The target is a GntR family transcriptional regulator from Streptosporangiaceae.

Target sequence: MSDGHAWLTGWRVYTQLADRLRDRIVAGEYAAGSVLPSEAKLCQEFGIARNTARRGLAILEDEGLIVTIPSKGRVITAAAATPHAVYRYQLIAGDLREQIRHGELAAGAALPSELSLRRRYGASRNTVRQALGLLEREGLVVAEHGRGRFVRS

Starting nanobody (VHH), numbered sequentially along the chain: EVQLVESGGGLVQPGGSLTLSCAASGSIFGILVNAWYRQAPGKKRELVAGILYNGVTFYMDSVKGRFTISRDNAKNSVYLQMNSLRAEDTAVYYCAAITGRRSPGGGYLIYWGQGTLVTVSS

Backbone model:
């Protein structure tokens, strides 16, 4: 291994990448508003494939620690680490709540499936379920066993 | 659907200042980033400045210290204060709203304004 590389080996390399970068963000190595190293630089530093780097970065993005900005890169959202999963599910719930309020999701209509919502928002299953749970607690959505979720009439 | 309308572009002398405005309407919840991009003739569209949902700002290097992005949530408006303008800042400036939704291509779904021309010349 070269001295300039922190190569990752073993189990779930993309998770190890996410953990390493999360630690750097927590430690303050990347200021809020600054940009993470490029995918190419991360691949070079850690000795990983591009798809592995993307998977690790997706974990950080789902946690709300970074946002991907076209023509800029992945921007750090906060200097000191705090979990952003609460924020992610609130954004998703807020977006769906507005669709219900504006009639884009009509009363009695089925919500998109969990899989469709995960794809739409690029979010984990747990984050999507937290968003849907919030809407259920607010009385805007009802779950019907085996049938999915519906906008309350 | 988010609709974005820019204003404030125009002709200005080198060293001068302009304030660009971007009014947002429609389904504005779920916006992660409000941003300004610019495109000069024959060049690629490039990020100028952005402001995250939590108020954190970021800028391209060549405008740091000269440009300031801000947001007025009560008016659903985003501003770009441009000071010490240079000929190289001449471009069409576009306001963008980067949402938490994914586009078919896998990136975030982004809404764009129509653009406002800024010309910096003697």
């Amino acid at each position: 291994m070269s001295d300039g590389h922190a190569w990752l080996t073993g189990w779930r390399v993309y998770t190890q990448l996410a953990d390493r970068l999360r630690d750097r963000i927590v430690a303050g190595e990347y200021a809020a508003g600054s940009v993470l190293p490029s995918e190419a630089k991360l691949c070079q530093e850690f000795g990983i494939a591009r798809n592995t780097a993307r998977r690790g970065l997706a974990i950080l993005e789902d946690e709300g620690l970074i946002v991907t900005i076209p023509s800029k890169g992945r921007v750090i959202t906060a200097a000191a680490a705090t979990p952003h999963a609460v924020y992610r599910y609130q954004l998703i719930a807020g977006d769906l709540r507005e669709q219900i309020r504006h009639g884009e999701l009509a009363a009695g209509a089925a919500l998109p499936s969990e899989l469709s919502l995960r794809r739409r928002y690029g979010a984990s299953r747990n984050t999507v379920r937290q968003a849907l749970g919030l809407l259920e607690r607010e009385g805007l959505v009802v779950a019907e066993h085996g049938r999915g979720r519906f906008v309350r009439s | 659907e988010v609709q974005l309308v820019e204003s404030g572009g125009g002709l200005v002398q080198p060293g001068g200042s302009l304030t660009l405005s971007c009014a947002a309407s429609g389904s504005i919840f779920g916006i992660l980033v409000n941003a300004w991009y610019r495109q000069a003739p024959g060049k690629k569209r490039e990020l100028v400045a952005g402001i995250l949902y939590n108020g954190v700002t970021f800028y391209m290097d060549s405008v740091k210290g000269r440009f300031t992005i801000s947001r007025d949530n009560a008016k659903n408006s985003v501003y770009l204060q441009m000071n010490s303008l240079r000929a190289e800042d001449t471009a069409v400036y576009y306001c963008a709203a980067i949402t938490g939704r994914r586009s078919p291509g896998g990136g975030y779904l982004i809404y764009w304004g129509q653009g406002t021309l800024v010309t910096v010349s003697s």

All structures and binding effects here are computed, not measured, and may be mistaken.

In the R102Q mutant, the binder's predicted hold on the target is far weaker. In the parent, CDR3 residue Arg102 makes a backbone-to-backbone hydrogen bond with target Arg120 and lies against target Arg120, Tyr121 and Gly122. The mutant cannot be placed reliably on the target. Glutamine could make the same backbone bond, so the loss probably involves arginine's reach or charge.

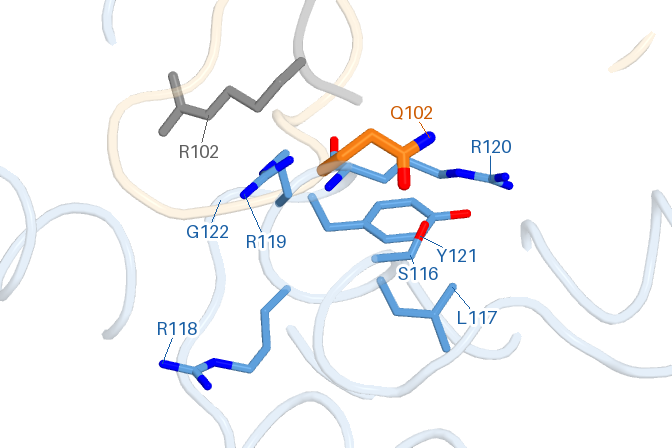
R102Q is overlaid on the parent's pose near target Arg120, Tyr121 and Gly122, with the old side chain gray, the new one orange and target residues blue. Only one of the repeated predictions is pictured each time, with dashes for its possible hydrogen bonds; the text goes by what most predictions agree on, which may be fewer bonds.

Carrying F58T, the nanobody is predicted to be a much weaker binder than the parent. Its Phe58, in CDR2, covers target Gly33, Ile69, Lys72 and Val75. No dependable pose emerges with threonine, which is probably too small and polar to span this largely nonpolar patch.

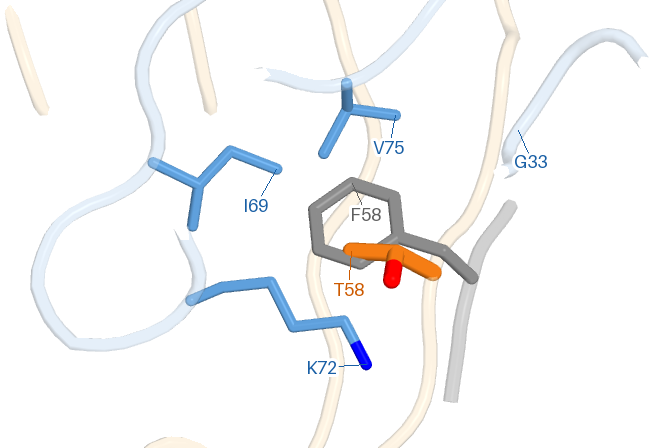
F58T is shown with target Gly33, Ile69, Lys72 and Val75.

S27H/V33L/L52I/R102Q makes predicted binding far weaker. In the parent's CDR1, Ser27 grazes target His102 and Val33 meets target Ile69, while Leu52 in CDR2 touches target Val67 and Thr77. The mutant's placement is uncertain. R102Q is very damaging alone, so the result says little about the other swaps.

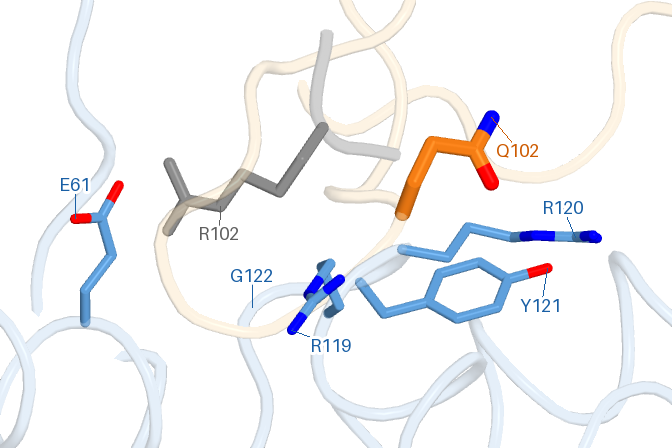
R102Q from this mutant is overlaid on the parent's pose near target Glu61, Arg120 and Tyr121.

Following Y53H, the target is expected to be bound worse than by the parent. Tyr53 in CDR2 rests against target Tyr87, whereas histidine meets target Val86 and Leu91. Contact with target Val67 also passes from binder Leu52 to binder Val33. A smaller, more polar ring may be a poorer match for these hydrophobic neighbors.

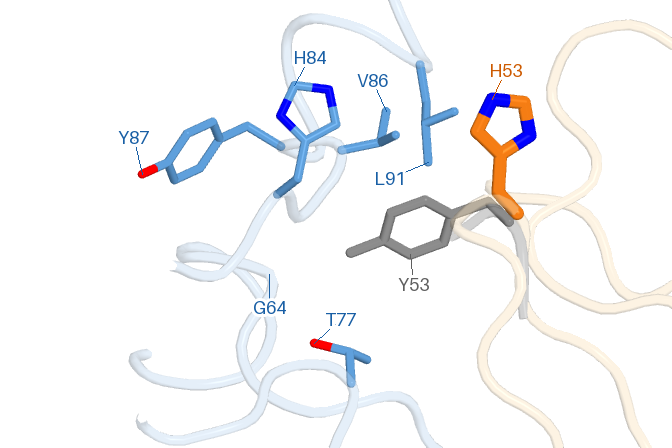
Y53H is shown with target Val86, Tyr87 and Leu91.

The binder is modified through F29Y/L52H/Y53W/V56I, and its predicted affinity falls sharply. In the parent, Phe29 of CDR1 contacts target Glu98. In CDR2, Leu52 contacts target Val67 and Thr77, Tyr53 meets target Tyr87, and Val56 meets target Ala32. Added polarity at position 52 or bulk at 53 could disturb this fit, but with no reliable pose the cause stays open.

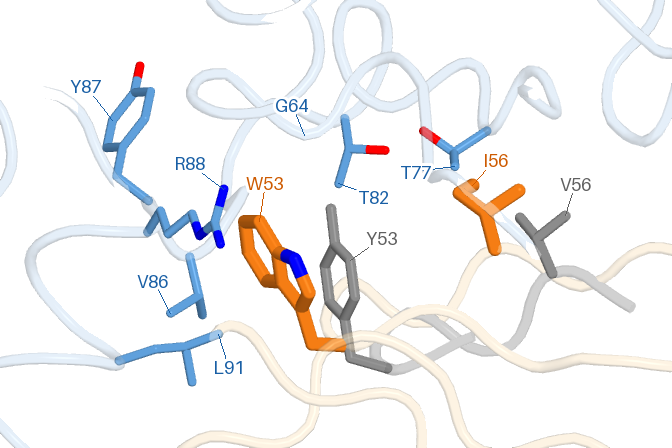
V56I and Y53W are shown with target Thr77, Val86, Tyr87 and Leu91.

In the G100K mutant, the modelled hold on the target is far weaker. Gly100 of CDR3 only brushes target Arg120 and Tyr121, and the lysine version has no well-defined binding mode. Lysine would bring a positive charge near target Arg88 and Arg120, making repulsion a plausible cause.

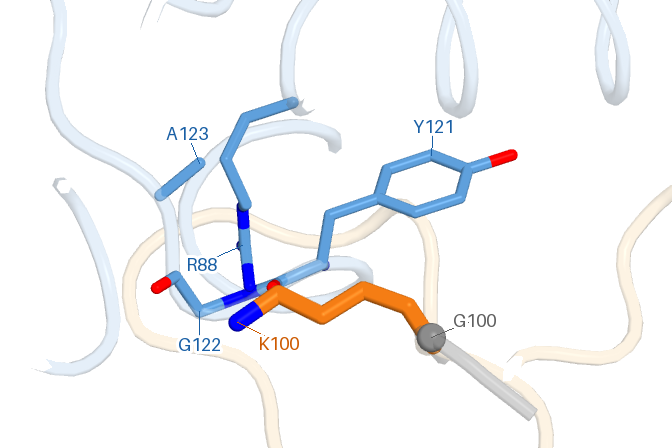
G100K is overlaid on the parent's pose near target Arg88, Tyr121 and Gly122.

Carrying Y53L/V56Q/I98M/Y108L, the nanobody is expected to bind much more weakly than the parent. The parent's Tyr53 and Val56 meet target Tyr87 and Ala32, respectively. In CDR3, Ile98 touches target Ile69, and Tyr108 hydrogen-bonds to target Glu61 while lying over target Val67 and Thr68. The mutant yields no trustworthy complex. Losing the aromatic rings and the bond to Glu61 may contribute, though no swap is isolated.

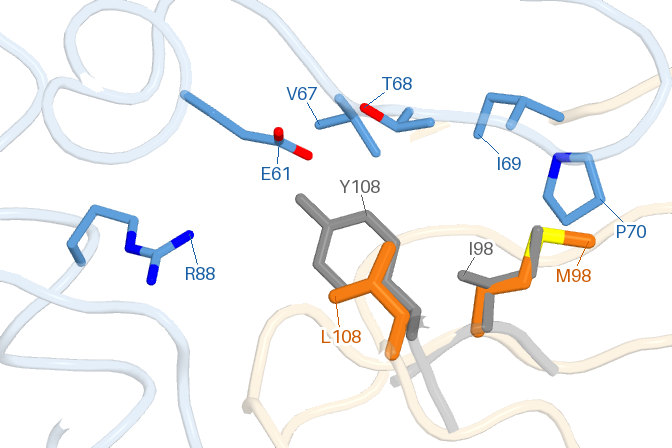
Y108L and I98M are overlaid on the parent's pose near target Glu61, Val67, Thr68 and Ile69.

L32K/Y59T/G100Q/Y108W makes computed binding far weaker. In the parent, Leu32 of CDR1 touches target Val67, the backbone of Tyr59 in CDR2 bonds to target Lys72, Gly100 skims target Arg120 and Tyr121, and Tyr108 bonds to target Glu61. The new contacts cannot be established. A charge beside Val67 and the loss of the Tyr108 hydroxyl are both possible liabilities.

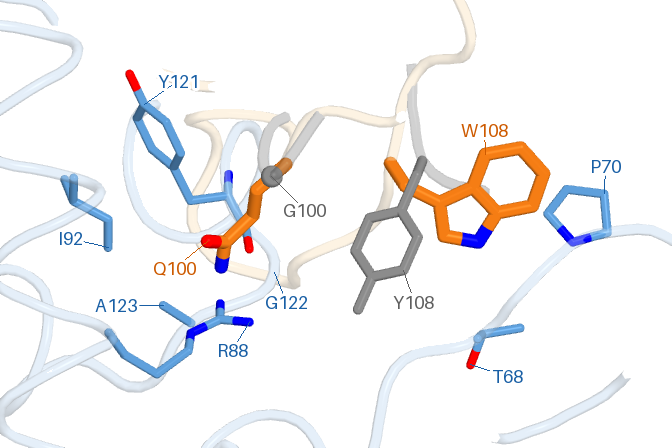
Y108W and G100Q are overlaid on the parent's pose near target Thr68, Arg88 and Tyr121.

Following Y108R, the target is predicted to be bound about as well as by the parent. Binder Tyr108 hydrogen-bonds to target Glu61 and lies against target Glu61, Val67 and Thr68. Arginine instead forms a salt bridge with Glu61 and a hydrogen bond to the Thr68 backbone, but comes close to target Arg88. The new polar bonds may just offset the lost ring contacts and the like-charge repulsion. The starting design remains the parent.

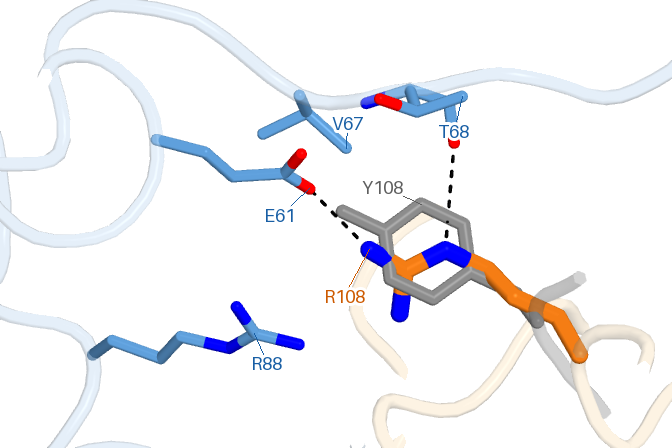
Y108R is shown with target Glu61, Val67, Thr68 and Arg88.

The binder is altered through F29W/Y53F/I98L/G100L, and its predicted affinity rises greatly. Binder Trp29 keeps the contact with target Glu98 and extends to target His102 and Glu104, while binder Ser27 gains a hydrogen bond to Glu104. Binder Phe53 trades target Tyr87 for Val86 and Leu91, the partners histidine found, but offers them a nonpolar ring. Where glycine made little contact, binder Leu100 nestles against target Leu91 and Tyr121, and its backbone bonds to target Arg88. Binder Leu98 only skims target Thr68, Ile69 and Pro70, and binder Ile110 loses contact with Pro70.

Broader coverage of the target's helices probably explains the gain, though no single swap can be credited. The fit of leucine at position 100 also suggests that lysine's problem is more than size. This mutant becomes the parent.

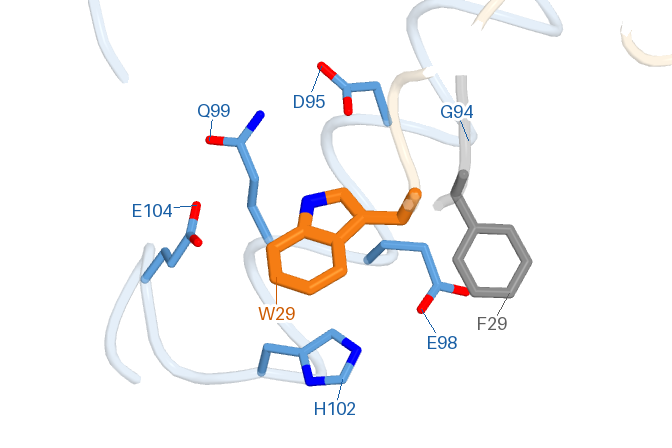
F29W is shown with target Glu98, His102 and Glu104.

In the W29F/V56Y/L100P/Y108R mutant, the predicted hold is far weaker than the new parent's. The swaps shrink the ring that reaches target His102 and Glu104, add bulk beside target Ala32 and replace the tyrosine bonded to target Glu61. Proline also constrains the CDR3 backbone where Leu100 bonds to target Arg88. No reliable pose is available to separate these effects.

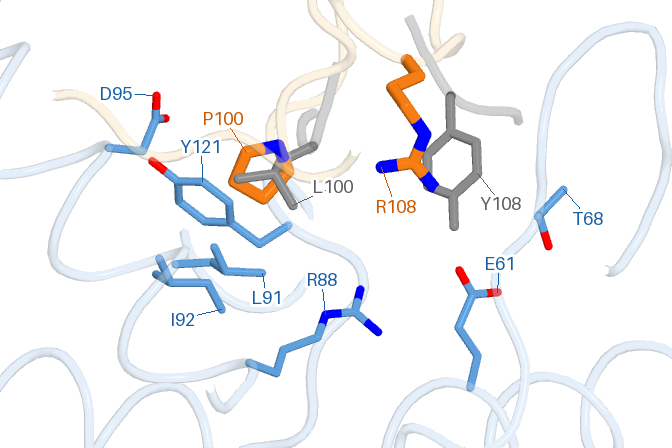
L100P and Y108R are shown with target Glu61, Arg88, Leu91 and Tyr121.

Carrying L109P, the nanobody is predicted to be a weaker binder than the parent. Neither residue at this CDR3 position makes lasting contact with the target, yet the interface shifts. Binder Ser27 and Tyr59 lose their hydrogen bonds to target Glu104 and Lys72, and framework Leu47 leaves target Ile69. In exchange, binder Leu98 meets Ile69, and binder Arg101 touches target Gln99 and forms a salt bridge with Glu104. Proline probably acts indirectly by reshaping the loop.

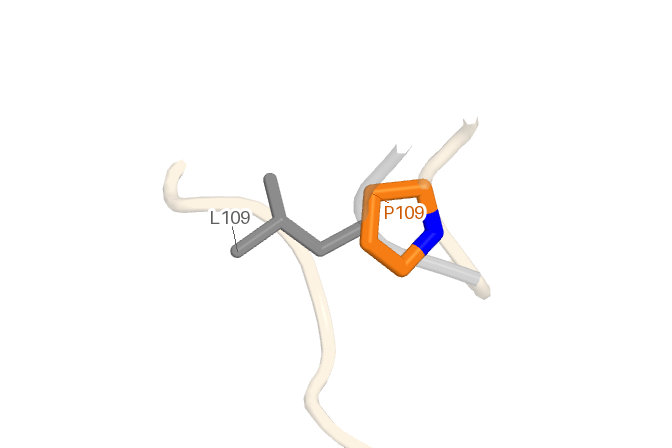
L109P is shown with no target residue near enough to draw.

W29F/I31F/L98V/L100P makes modelled binding far weaker. The parent's Ile31, in CDR1, has no persistent target contact and its Leu98 makes only glancing ones, whereas its Trp29 and Leu100 are closely engaged. The mutant cannot be positioned with confidence. W29F and L100P recur together in heavy losses, which casts suspicion on them without isolating either.

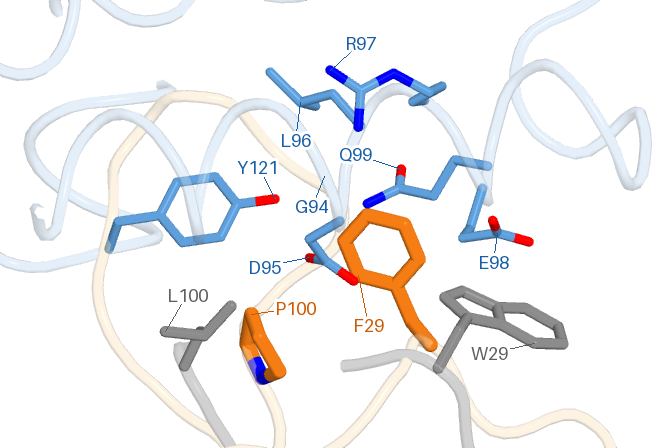
W29F and L100P are overlaid on the parent's pose near target Asp95, Glu98 and Tyr121.

Following R101Y, the target is expected to be bound far better than by the parent. Arg101 in CDR3 forms a salt bridge with target Asp95 and lies against target Arg120 and Tyr121. Tyrosine hydrogen-bonds to Asp95 and fits against Asp95, Arg120 and Tyr121. It plausibly satisfies the carboxylate while sparing Arg120 a positive neighbor. Elsewhere, binder Tyr108 regains close contact with target Glu61, and binder Arg102 moves clear of target Arg88's like charge while losing target Tyr121. This mutant becomes the parent.

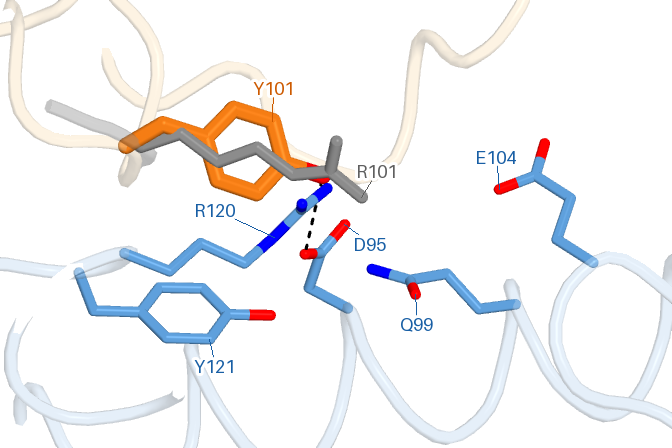
R101Y is shown with target Asp95, Arg120 and Tyr121.

The binder is changed through L32I, and its predicted affinity falls. Binder Leu32 sits against target Val67, while isoleucine only grazes target Val67 and Leu91. Binder Leu52 picks up Val67, but the backbone bond from binder Leu47 to target Ser71 disappears, and binder Tyr108 fits less closely against target Glu61. Branching nearer the backbone seems to suit this spot less well, and leucine stays.

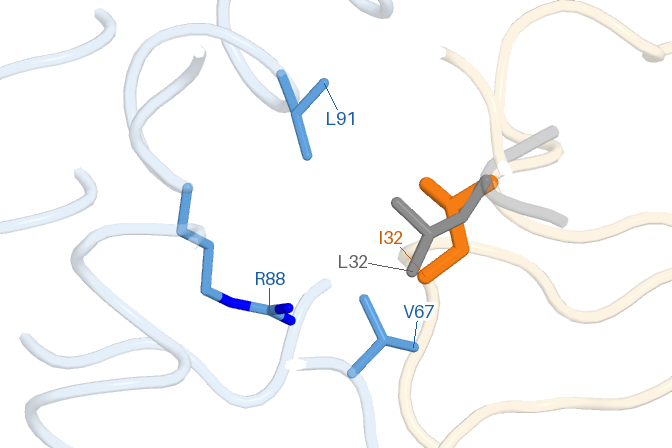
L32I is shown with target Val67, Arg88 and Leu91.

In the R102W mutant, the binder's predicted hold is weaker. Tryptophan keeps arginine's backbone bond with target Arg120 and its contact with target Gly122, and adds contact with target Tyr121. These contacts do not explain the loss. Together with R102Q, the result suggests a preference for a long, positively charged side chain, and arginine stays.

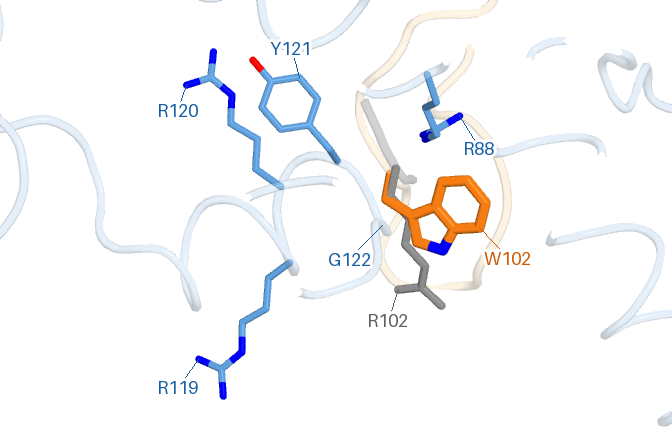
R102W is shown with target Arg88, Arg120, Tyr121 and Gly122.

The best design overall carries F29W/Y53F/I98L/G100L/R101Y. It is predicted to bind far better than the starting nanobody, with a confidently modelled interface.

Final sequence: EVQLVESGGGLVQPGGSLTLSCAASGSIWGILVNAWYRQAPGKKRELVAGILFNGVTFYMDSVKGRFTISRDNAKNSVYLQMNSLRAEDTAVYYCAALTLYRSPGGGYLIYWGQGTLVTVSS

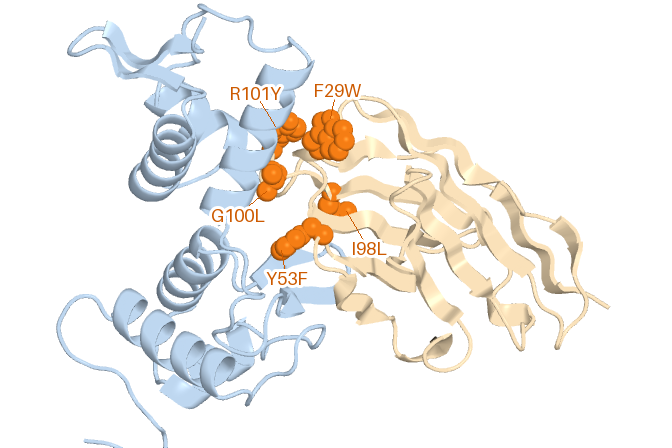
The final complex is shown with the target pale blue, the binder pale orange and the side chains that differ from the start as orange spheres.

Against this target, the predictions favor hydrophobic cover over the strand residues Val67, Ile69 and Val75. Binder Phe58 and Leu32 have the clearest support there, with Val33 and Leu47 alongside. Hydrogen bonds from binder Tyr37, Asn54 and Tyr59 border this patch, although their value is not tested separately.

Toward the target's helices, the best-supported gain is tyrosine at binder position 101, an uncharged ring that bonds to target Asp95 beside target Arg120 and Tyr121. The predictions also favor, as a group, a large aromatic at binder position 29, a nonpolar ring at 53 and leucine at 100, which arrive together with Leu98. Binder position 102 prefers arginine, while 108 can engage target Glu61 with tyrosine or, in the starting design, arginine.

The predictions argue against a small polar residue at binder position 58, histidine at 53, isoleucine at 32, lysine at 100, and glutamine or tryptophan at 102. Proline in CDR3 is suspect at 100 and costly at 109, even though that position makes no steady contact with the target.